Biochemist: What is the target, and where is the site?

Structural biologist: It is a DUF4279 domain-containing protein from Betaproteobacteria, possibly just one domain of it. The site spans several strands and a loop rich in lysine and tyrosine. All structures and binding outcomes here are computed, and none has been measured.

Biochemist: The target sequence is: MQPSVRYDDEYATCVSTFVWLRVMSETLEPDSVTRRLHVQPTRTQLRGALPAPNSKYPYKYSGWFLESDGQVQSRDARRHLDWLLSQLTGKGKVFAELMAEGNKVDVCCKWESVGQGGPLLSPPQLEGLAQLGLELWFDVYFAGQDGVV

The starting nanobody, numbered sequentially along its chain, is: QVQLVESGGGLVQAGGSLRLSCAASGNISIIKSMGWYRQTPGSQRELVATIKYADFGKAGNTNYVDSVKGRFTISGDNAKNTVYLQMSSLKPEDTAVYYCNLEIEDARYENLYDYWGQGTQVTVSS

Co-folded model of the target and the binder:
């Protein structure tokens, strides 16, 4: 597959953006996801474990996550999504099985804006998500004009 | 990163008043509650007051430790992600470091987390 022709890594209205795939449930065994996808996660968690020794709250869900944080340096959400999607080619059946087993399986784009605007997605990203059967949702934040440097 | 900045502490005579504020900033996910705790040397942190995020901007249900009930009022400002503690009729026993607490639900992992400010000293002289 040829890469997208152009990204805008300094997309003007973006302060920061990241994407992640997650597989989560109360009963998930995260290592099972790794074996079934043949993809190493960036993070896992087990329900009932503490995030840190002094944490007030144990994790509510077990989870397997593939996250662009620290992997992709760009203000263009499409570069983050393409990084994610390139690792998941052909895995739609695995995701369908994971969903049928009661797991939440989706992709999120975290987007922090200078005040207005949102991520640009092009047909290749939308098609890649559709081929995998994955919903995309957005976690959007606004820095406000006084927060812009 | 989530940051909490407390302000408003200081020295006051017994019977006086102070107003503490705590502003949360950064990529704050879903705020569940904010509150104030206090601590004296050699003791564990003690709850002072909490307010659920749904009750910011209202004189809504809050949770106070009995020793401050009727003297302290917690309130919040949704637009600023800021919680306030209005302290009146202060007593020497209220002398402590006051810490802001923020409880969030992380949008990514759907876990509850709490965060703490650095603390602000309140000293009530007799």
């Amino acid at each position: 597959m040829q890469p997208s022709v152009r990204y805008d890594d300094e997309y003007a209205t973006c302060v920061s953006t990241f994407v992640w795939l997650r597989v989560m449930s109360e009963t998930l065994e995260p290592d099972s996801v790794t074996r079934r996808l043949h993809v190493q996660p960036t993070r896992t968690q087990l329900r009932g474990a503490l995030p840190a020794p002094n944490s007030k709250y144990p994790y509510k869900y077990s989870g397997w996550f593939l996250e662009s944080d620290g992997q992709v340096q760009s203000r263009d959400a499409r570069r983050h999504l393409d990084w994610l999607l390139s690792q998941l080619t052909g895995k739609g059946k695995v995701f369908a099985e994971l969903m049928a087993e009661g797991n939440k399986v989706d992709v999120c784009c975290k987007w922090e804006s200078v005040g207005q605007g949102g991520p640009l997605l092009s047909p290749p990203q939308l098609e890649g998500l559709a081929q995998l059967g994955l919903e995309l949702w957005f976690d959007v934040y606004f820095a406000g004009q006084d927060g812009v440097v | 990163q989530v940051q909490l900045v407390e302000s408003g502490g200081g020295l006051v005579q017994a019977g006086g008043s102070l107003r503490l504020s705590c502003a949360a900033s950064g990529n704050i996910s879903i705020i569940k509650s904010m509150g104030w705790y206090r601590q004296t040397p050699g003791s564990q942190r003690e709850l002072v007051a909490t307010i659920k995020y749904a009750d910011f901007g209202k004189a809504g249900n809050t949770n106070y430790v009995d020793s401050v009930k009727g003297r302290f009022t917690i309130s919040g400002d949704n637009a600023k992600n800021t919680v306030y503690l209005q302290m009146s009729s202060l007593k020497p026993e209220d002398t402590a470091v006051y810490y802001c607490n923020l409880e969030i639900e992380d949008a990514r992992y759907e876990n509850l987390y709490d965060y703490w400010g650095q603390g602000t000293q309140v000293t009530v002289s007799s």

The first candidate is N111->Q + L112->I, in CDR3. What happens?

Structural biologist: N111 hydrogen-bonds to the target's Q45 and K60 backbone and lies against Y59, while L112 touches Y57. The pair is predicted to improve binding and becomes the parent sequence. Q111 gives up Q45 but bonds to the backbone of Y57, P58 and K60, and I112 stays on Y57. Glutamine's longer reach may help, though neither mutation is isolated.

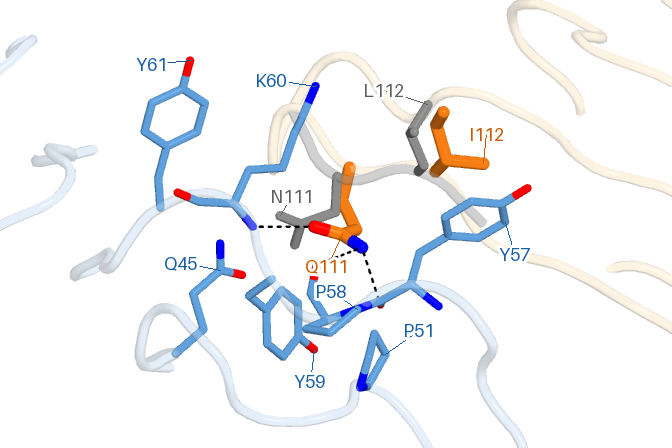
N111->Q + L112->I near target Y57, P58, Y59 and K60, with old side chains gray, new ones orange and target residues blue. Dashes in these pictures mark polar contacts in a single prediction; a bond that most other predictions lack is treated as absent in the text.

Biochemist: What about E110->T + Q111->M?

Structural biologist: E110 forms salt bridges with the target's R22 and K104 and touches M24 and Y61; Q111 holds the loop backbone. Predicted binding is sharply reduced, and no reliable pose emerges. Losing both a charge and a hydrogen-bonding amide is a plausible cause.

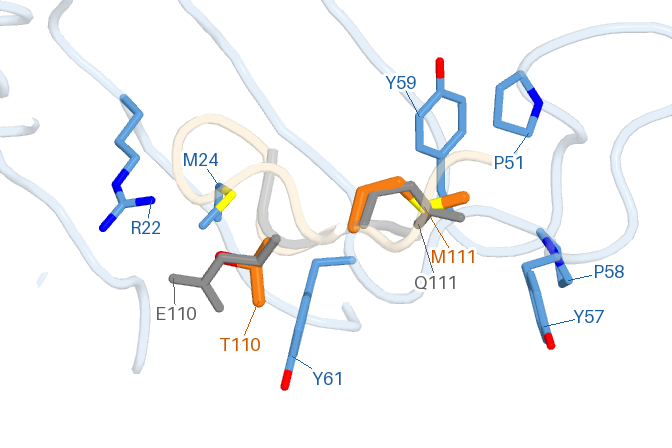
E110->T + Q111->M beside target R22, M24, Y59 and Y61.

Biochemist: And S29->G, in CDR1?

Structural biologist: S29 rests against the target's Y141. Predicted binding is essentially unchanged, so the parent sequence stays. Glycine makes no lasting contact, suggesting that the serine contributes little.

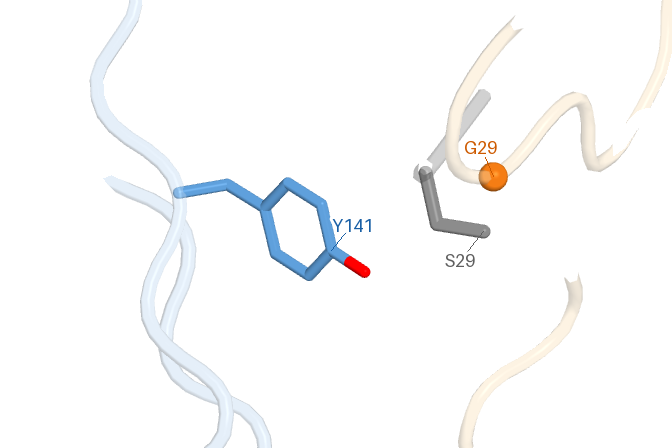
S29->G beside target Y141.

Biochemist: What does A107->P do in CDR3?

Structural biologist: A107 bonds through its backbone to the target's R22. This mutation is predicted to be helpful and joins the parent sequence. Proline keeps that bond and adds contact with the target's W137. Its ring probably suits the aromatic surface and may stiffen CDR3.

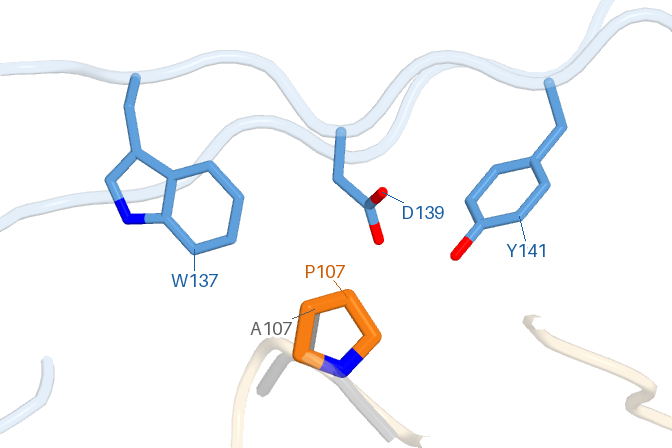
A107->P near target W137, D139 and Y141.

Biochemist: How about E110->A + Q111->D + I112->L + D114->N?

Structural biologist: Besides the contacts of E110, Q111 and I112, this involves D114, which lies along the target's S55, K56 and Y57 and bonds to the K56 backbone. The candidate is predicted to bind far more weakly. Its placement is uncertain, so the contacts cannot tell us which mutation matters most.

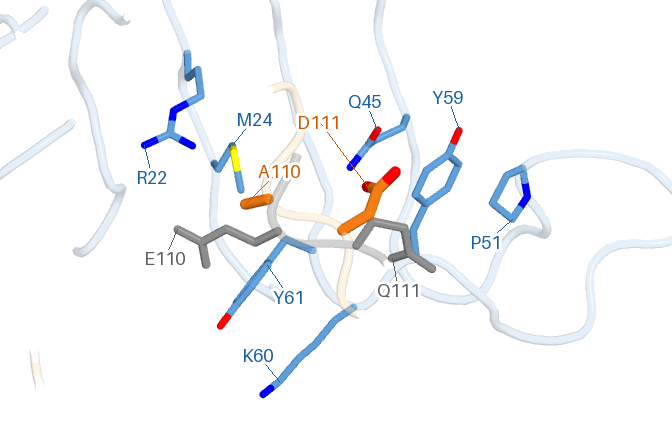
E110->A + Q111->D near target R22, M24, Y59 and K60.

Biochemist: And E103->Y?

Structural biologist: E103, in CDR3, makes a salt bridge with the target's K56 and both touches and hydrogen-bonds to Y57. The mutation is predicted to impair binding. Tyrosine still touches Y57 and hydrogen-bonds to K56, but that probably cannot replace the charge pair and the bond to Y57.

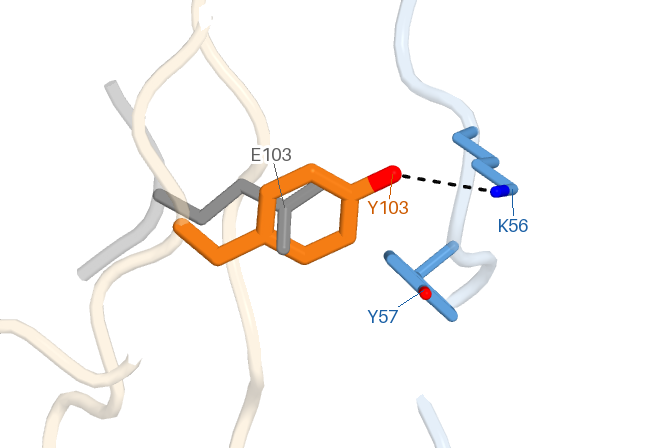
E103->Y beside target K56 and Y57.

Biochemist: What comes of Q111->N + I112->E?

Structural biologist: Q111 has its backbone bonds to the target loop, and I112 sits on the target's Y57. This candidate underperforms in silico. Of those bonds, asparagine keeps only the one to K60, while glutamate remains on Y57. Shorter reach or a charge against the ring could be responsible.

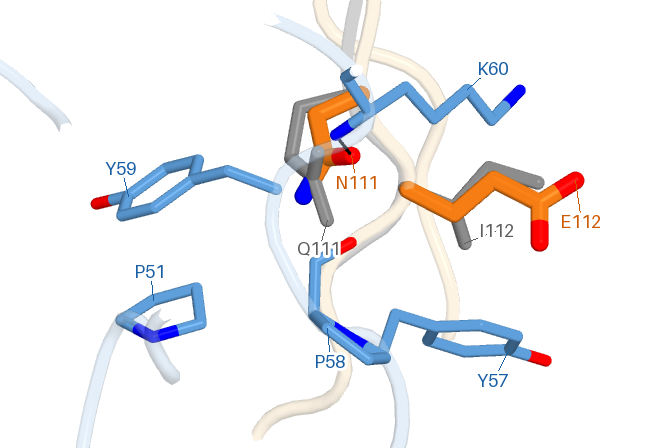
Q111->N + I112->E along target Y57, P58, Y59 and K60.

Biochemist: What about E110->P alone?

Structural biologist: E110 is still paired with the target's R22 and K104. The mutation is predicted to be harmful. Proline touches M24 and Y61 but forms no salt bridges, and the binder's Q111 loses its bonds to P58 and K60. Both the charge and the local backbone shape seem to matter.

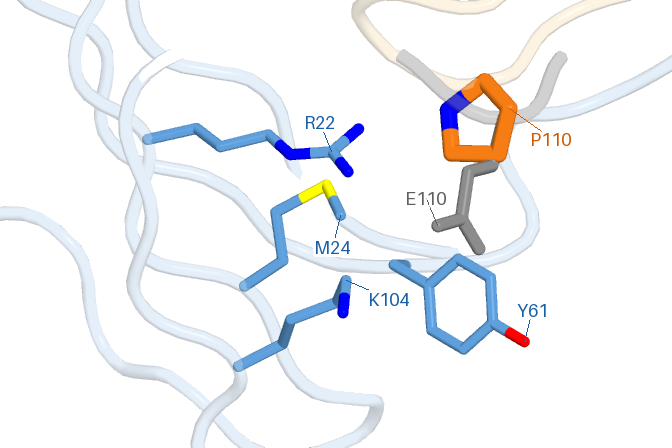
E110->P among target R22, M24, Y61 and K104.

Biochemist: And N27->K + Y113->R?

Structural biologist: N27, in CDR1, hydrogen-bonds to the target's K110. Y113, in CDR3, bonds to the target's R43 and lies against P51 and Y59. Predicted binding is reduced. The pose shifts, K27 finds no stable partner, and R113 keeps only P51. Added positive charge may be unwelcome near these basic target residues.

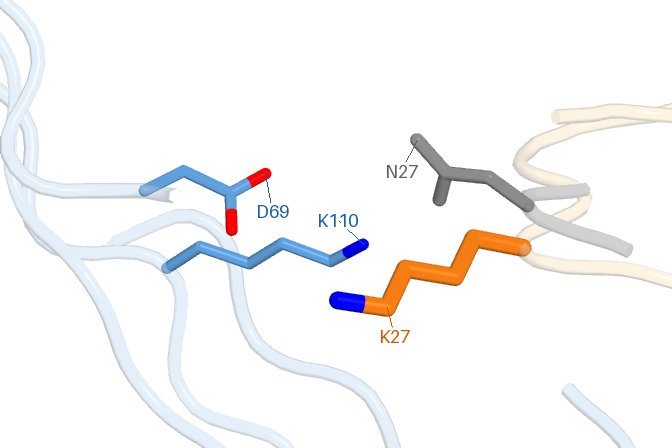
N27->K near target D69 and K110.

Biochemist: How does Y109->L fare?

Structural biologist: Y109, in CDR3, contacts the target's R43 and F65 and hydrogen-bonds to E67. The mutation is predicted to impair binding severely. Leucine retains only F65, and the binder's Y113 also loses its bond to R43. In this pose, the tyrosine's ring and hydroxyl apparently supply contacts that leucine cannot replace.

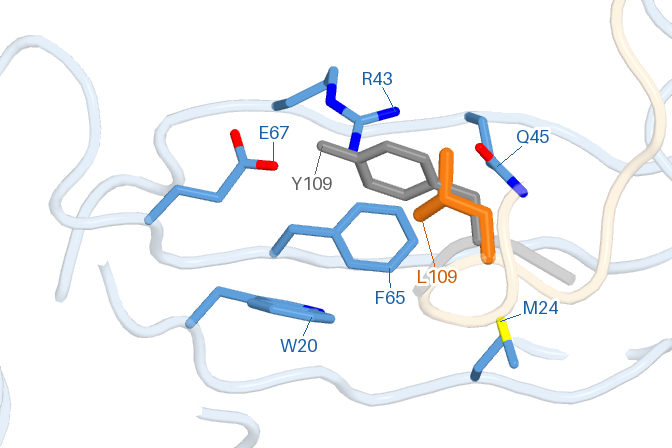
Y109->L near target R43, F65 and E67.

Biochemist: What about S29->D + I30->R + P107->G + E110->K?

Structural biologist: S29 and I30 only graze the target's Y141, P107 meets R22 and W137, and E110 has its salt bridges. The combination is predicted to bind more weakly. D29 gains a salt bridge to the target's K110 and R30 makes no stable contact. G107 loses W137, and the binder's new lysine sits against the target's K104. The lost packing and reversed charge may outweigh the gain.

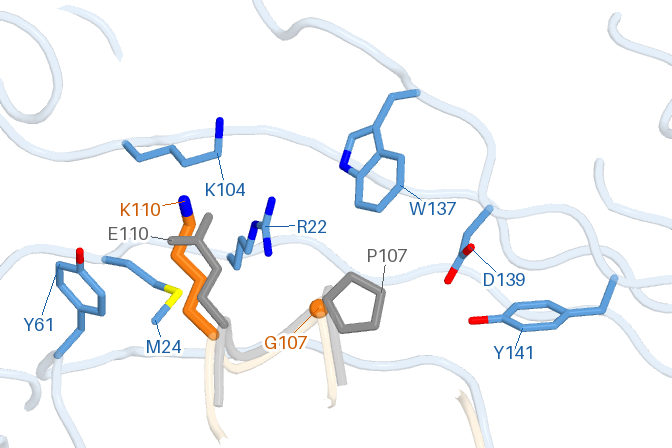
P107->G + E110->K near target R22, K104 and W137.

Biochemist: And E103->F + R108->Q + I112->V + D114->Q?

Structural biologist: R108 touches the target's F18 and W20 and bonds through its backbone to R22; the other three gather around K56 and Y57. This candidate underperforms badly in silico, with no dependable pose. Removing both acids near K56 may contribute, but no single mutation can be blamed.

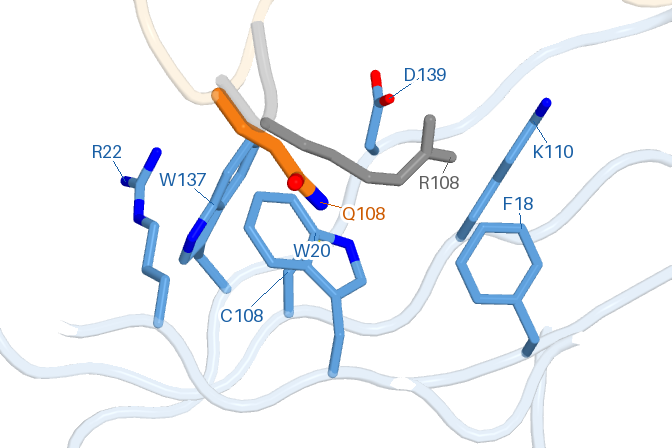
R108->Q, overlaid on the parent's pose, near target F18, W20 and R22.

Biochemist: What happens with S29->G + K52->P + R108->T + Y109->P?

Structural biologist: S29 skims the target's Y141, and K52, in CDR2, has no regular partner. R108 meets the target's F18, W20 and R22, while Y109 meets R43, F65 and E67. Predicted binding is improved, making this the parent sequence.

The pose shifts. T108 keeps the backbone bond to R22 and contacts W137, and P109 settles on M24 and Y61. The binder's Y37 and N101 gain bonds to the target's K56, while its P107 and E110 let go of R22, with E110 now pairing with K60. G29 and P52 touch little or nothing. Compact CDR3 side chains may allow a different fit, although the credit belongs to the set.

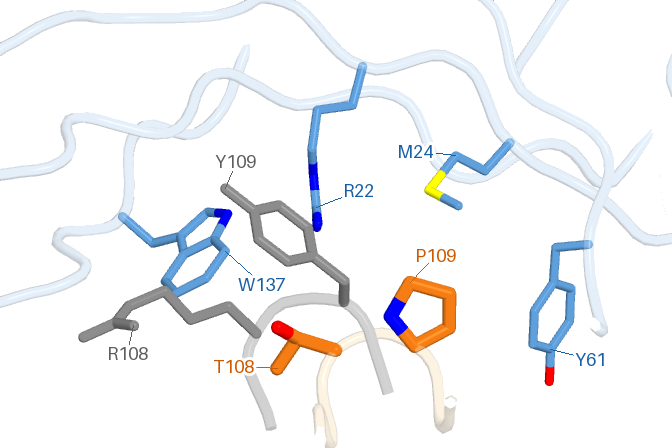
R108->T + Y109->P, with the old binder overlaid on the new pose, near target R22, M24, Y61 and W137.

Biochemist: And K32->A + P109->R?

Structural biologist: K32, in CDR1, brushes the target's Y57, and P109 sits on M24 and Y61. The pair is predicted to be very harmful. The pose moves again and A32 has no lasting contact. R109 touches the target's W20 and pairs with E67, but comes close to R43, and the binder's E110 loses K60. Repulsion and lost proline packing are likely contributors.

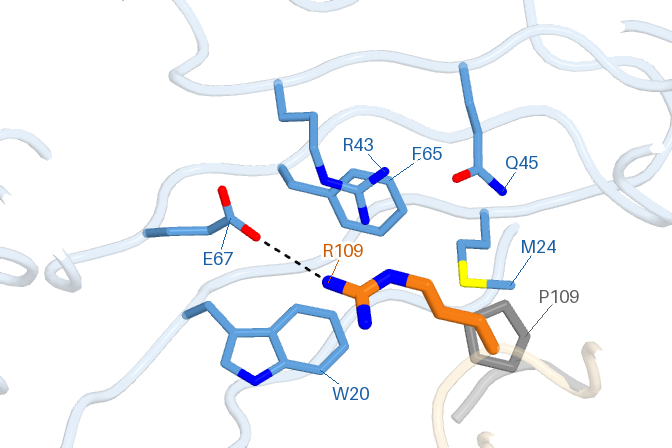
P109->R, with the old binder overlaid on the new pose, near target W20, R43 and E67.

Biochemist: What about N27->D + E103->G + T108->N + D114->S?

Structural biologist: N27 touches the target's K110 and Y141 and bonds to its E112. T108 meets R22 and W137, and E103 and D114 engage K56 and Y57. Predicted binding is greatly reduced, and the pose is unresolved. Once more both acids near K56 are gone, a possible but unproven cause.

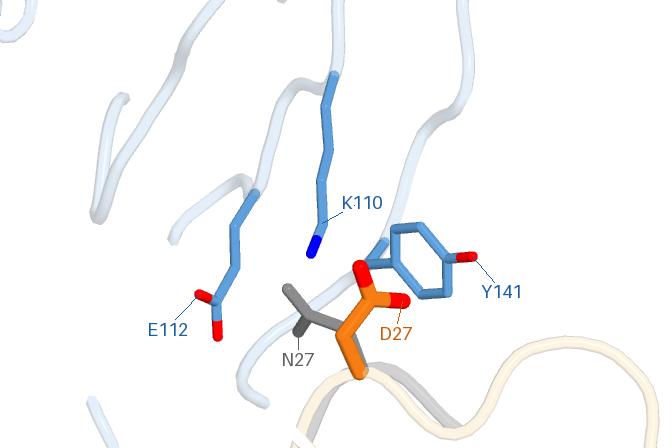
N27->D, overlaid on the parent's pose, near target K110, E112 and Y141.

Biochemist: Which design is best overall?

Structural biologist: The one carrying S29->G + K52->P + A107->P + R108->T + Y109->P + N111->Q + L112->I. It is predicted to bind much more tightly than the start, with a confidently modelled interface. Its sequence is: QVQLVESGGGLVQAGGSLRLSCAASGNIGIIKSMGWYRQTPGSQRELVATIPYADFGKAGNTNYVDSVKGRFTISGDNAKNTVYLQMSSLKPEDTAVYYCNLEIEDPTPEQIYDYWGQGTQVTVSS

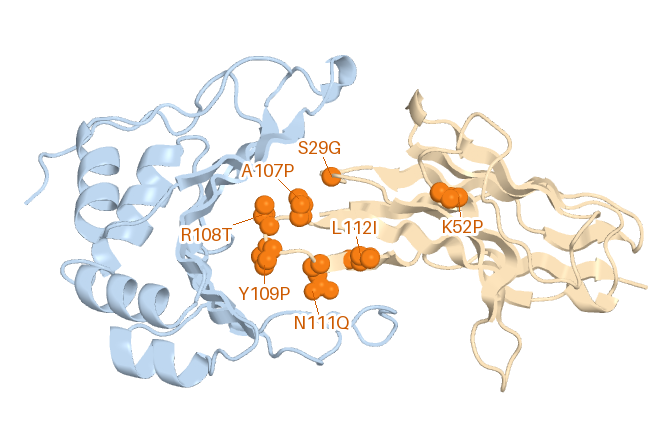
The final complex, with target pale blue, binder pale orange and side chains that differ from the start as orange spheres.

Biochemist: So what does this target want from a binder?

Structural biologist: The predictions favor a CDR3 that grips the target loop from N54 to Y61. That means acids at binder positions 103, 110 and probably 114 facing the target's lysines, glutamine at 111 reaching the loop backbone, and isoleucine at 112 and tyrosine at 113 against the target's Y57 and Y59. The binder's Y37, N101 and W116 surround K56.

On the strands, the predictions favor the compact run of P107, T108 and P109, the latter two covering the target's W137, M24 and Y61, with the binder's N27 near Y141. They disfavor removing the acids, adding positive charge near the target's basic residues, and putting leucine or arginine at binder position 109. Several of these preferences rest on combined mutations and remain tentative.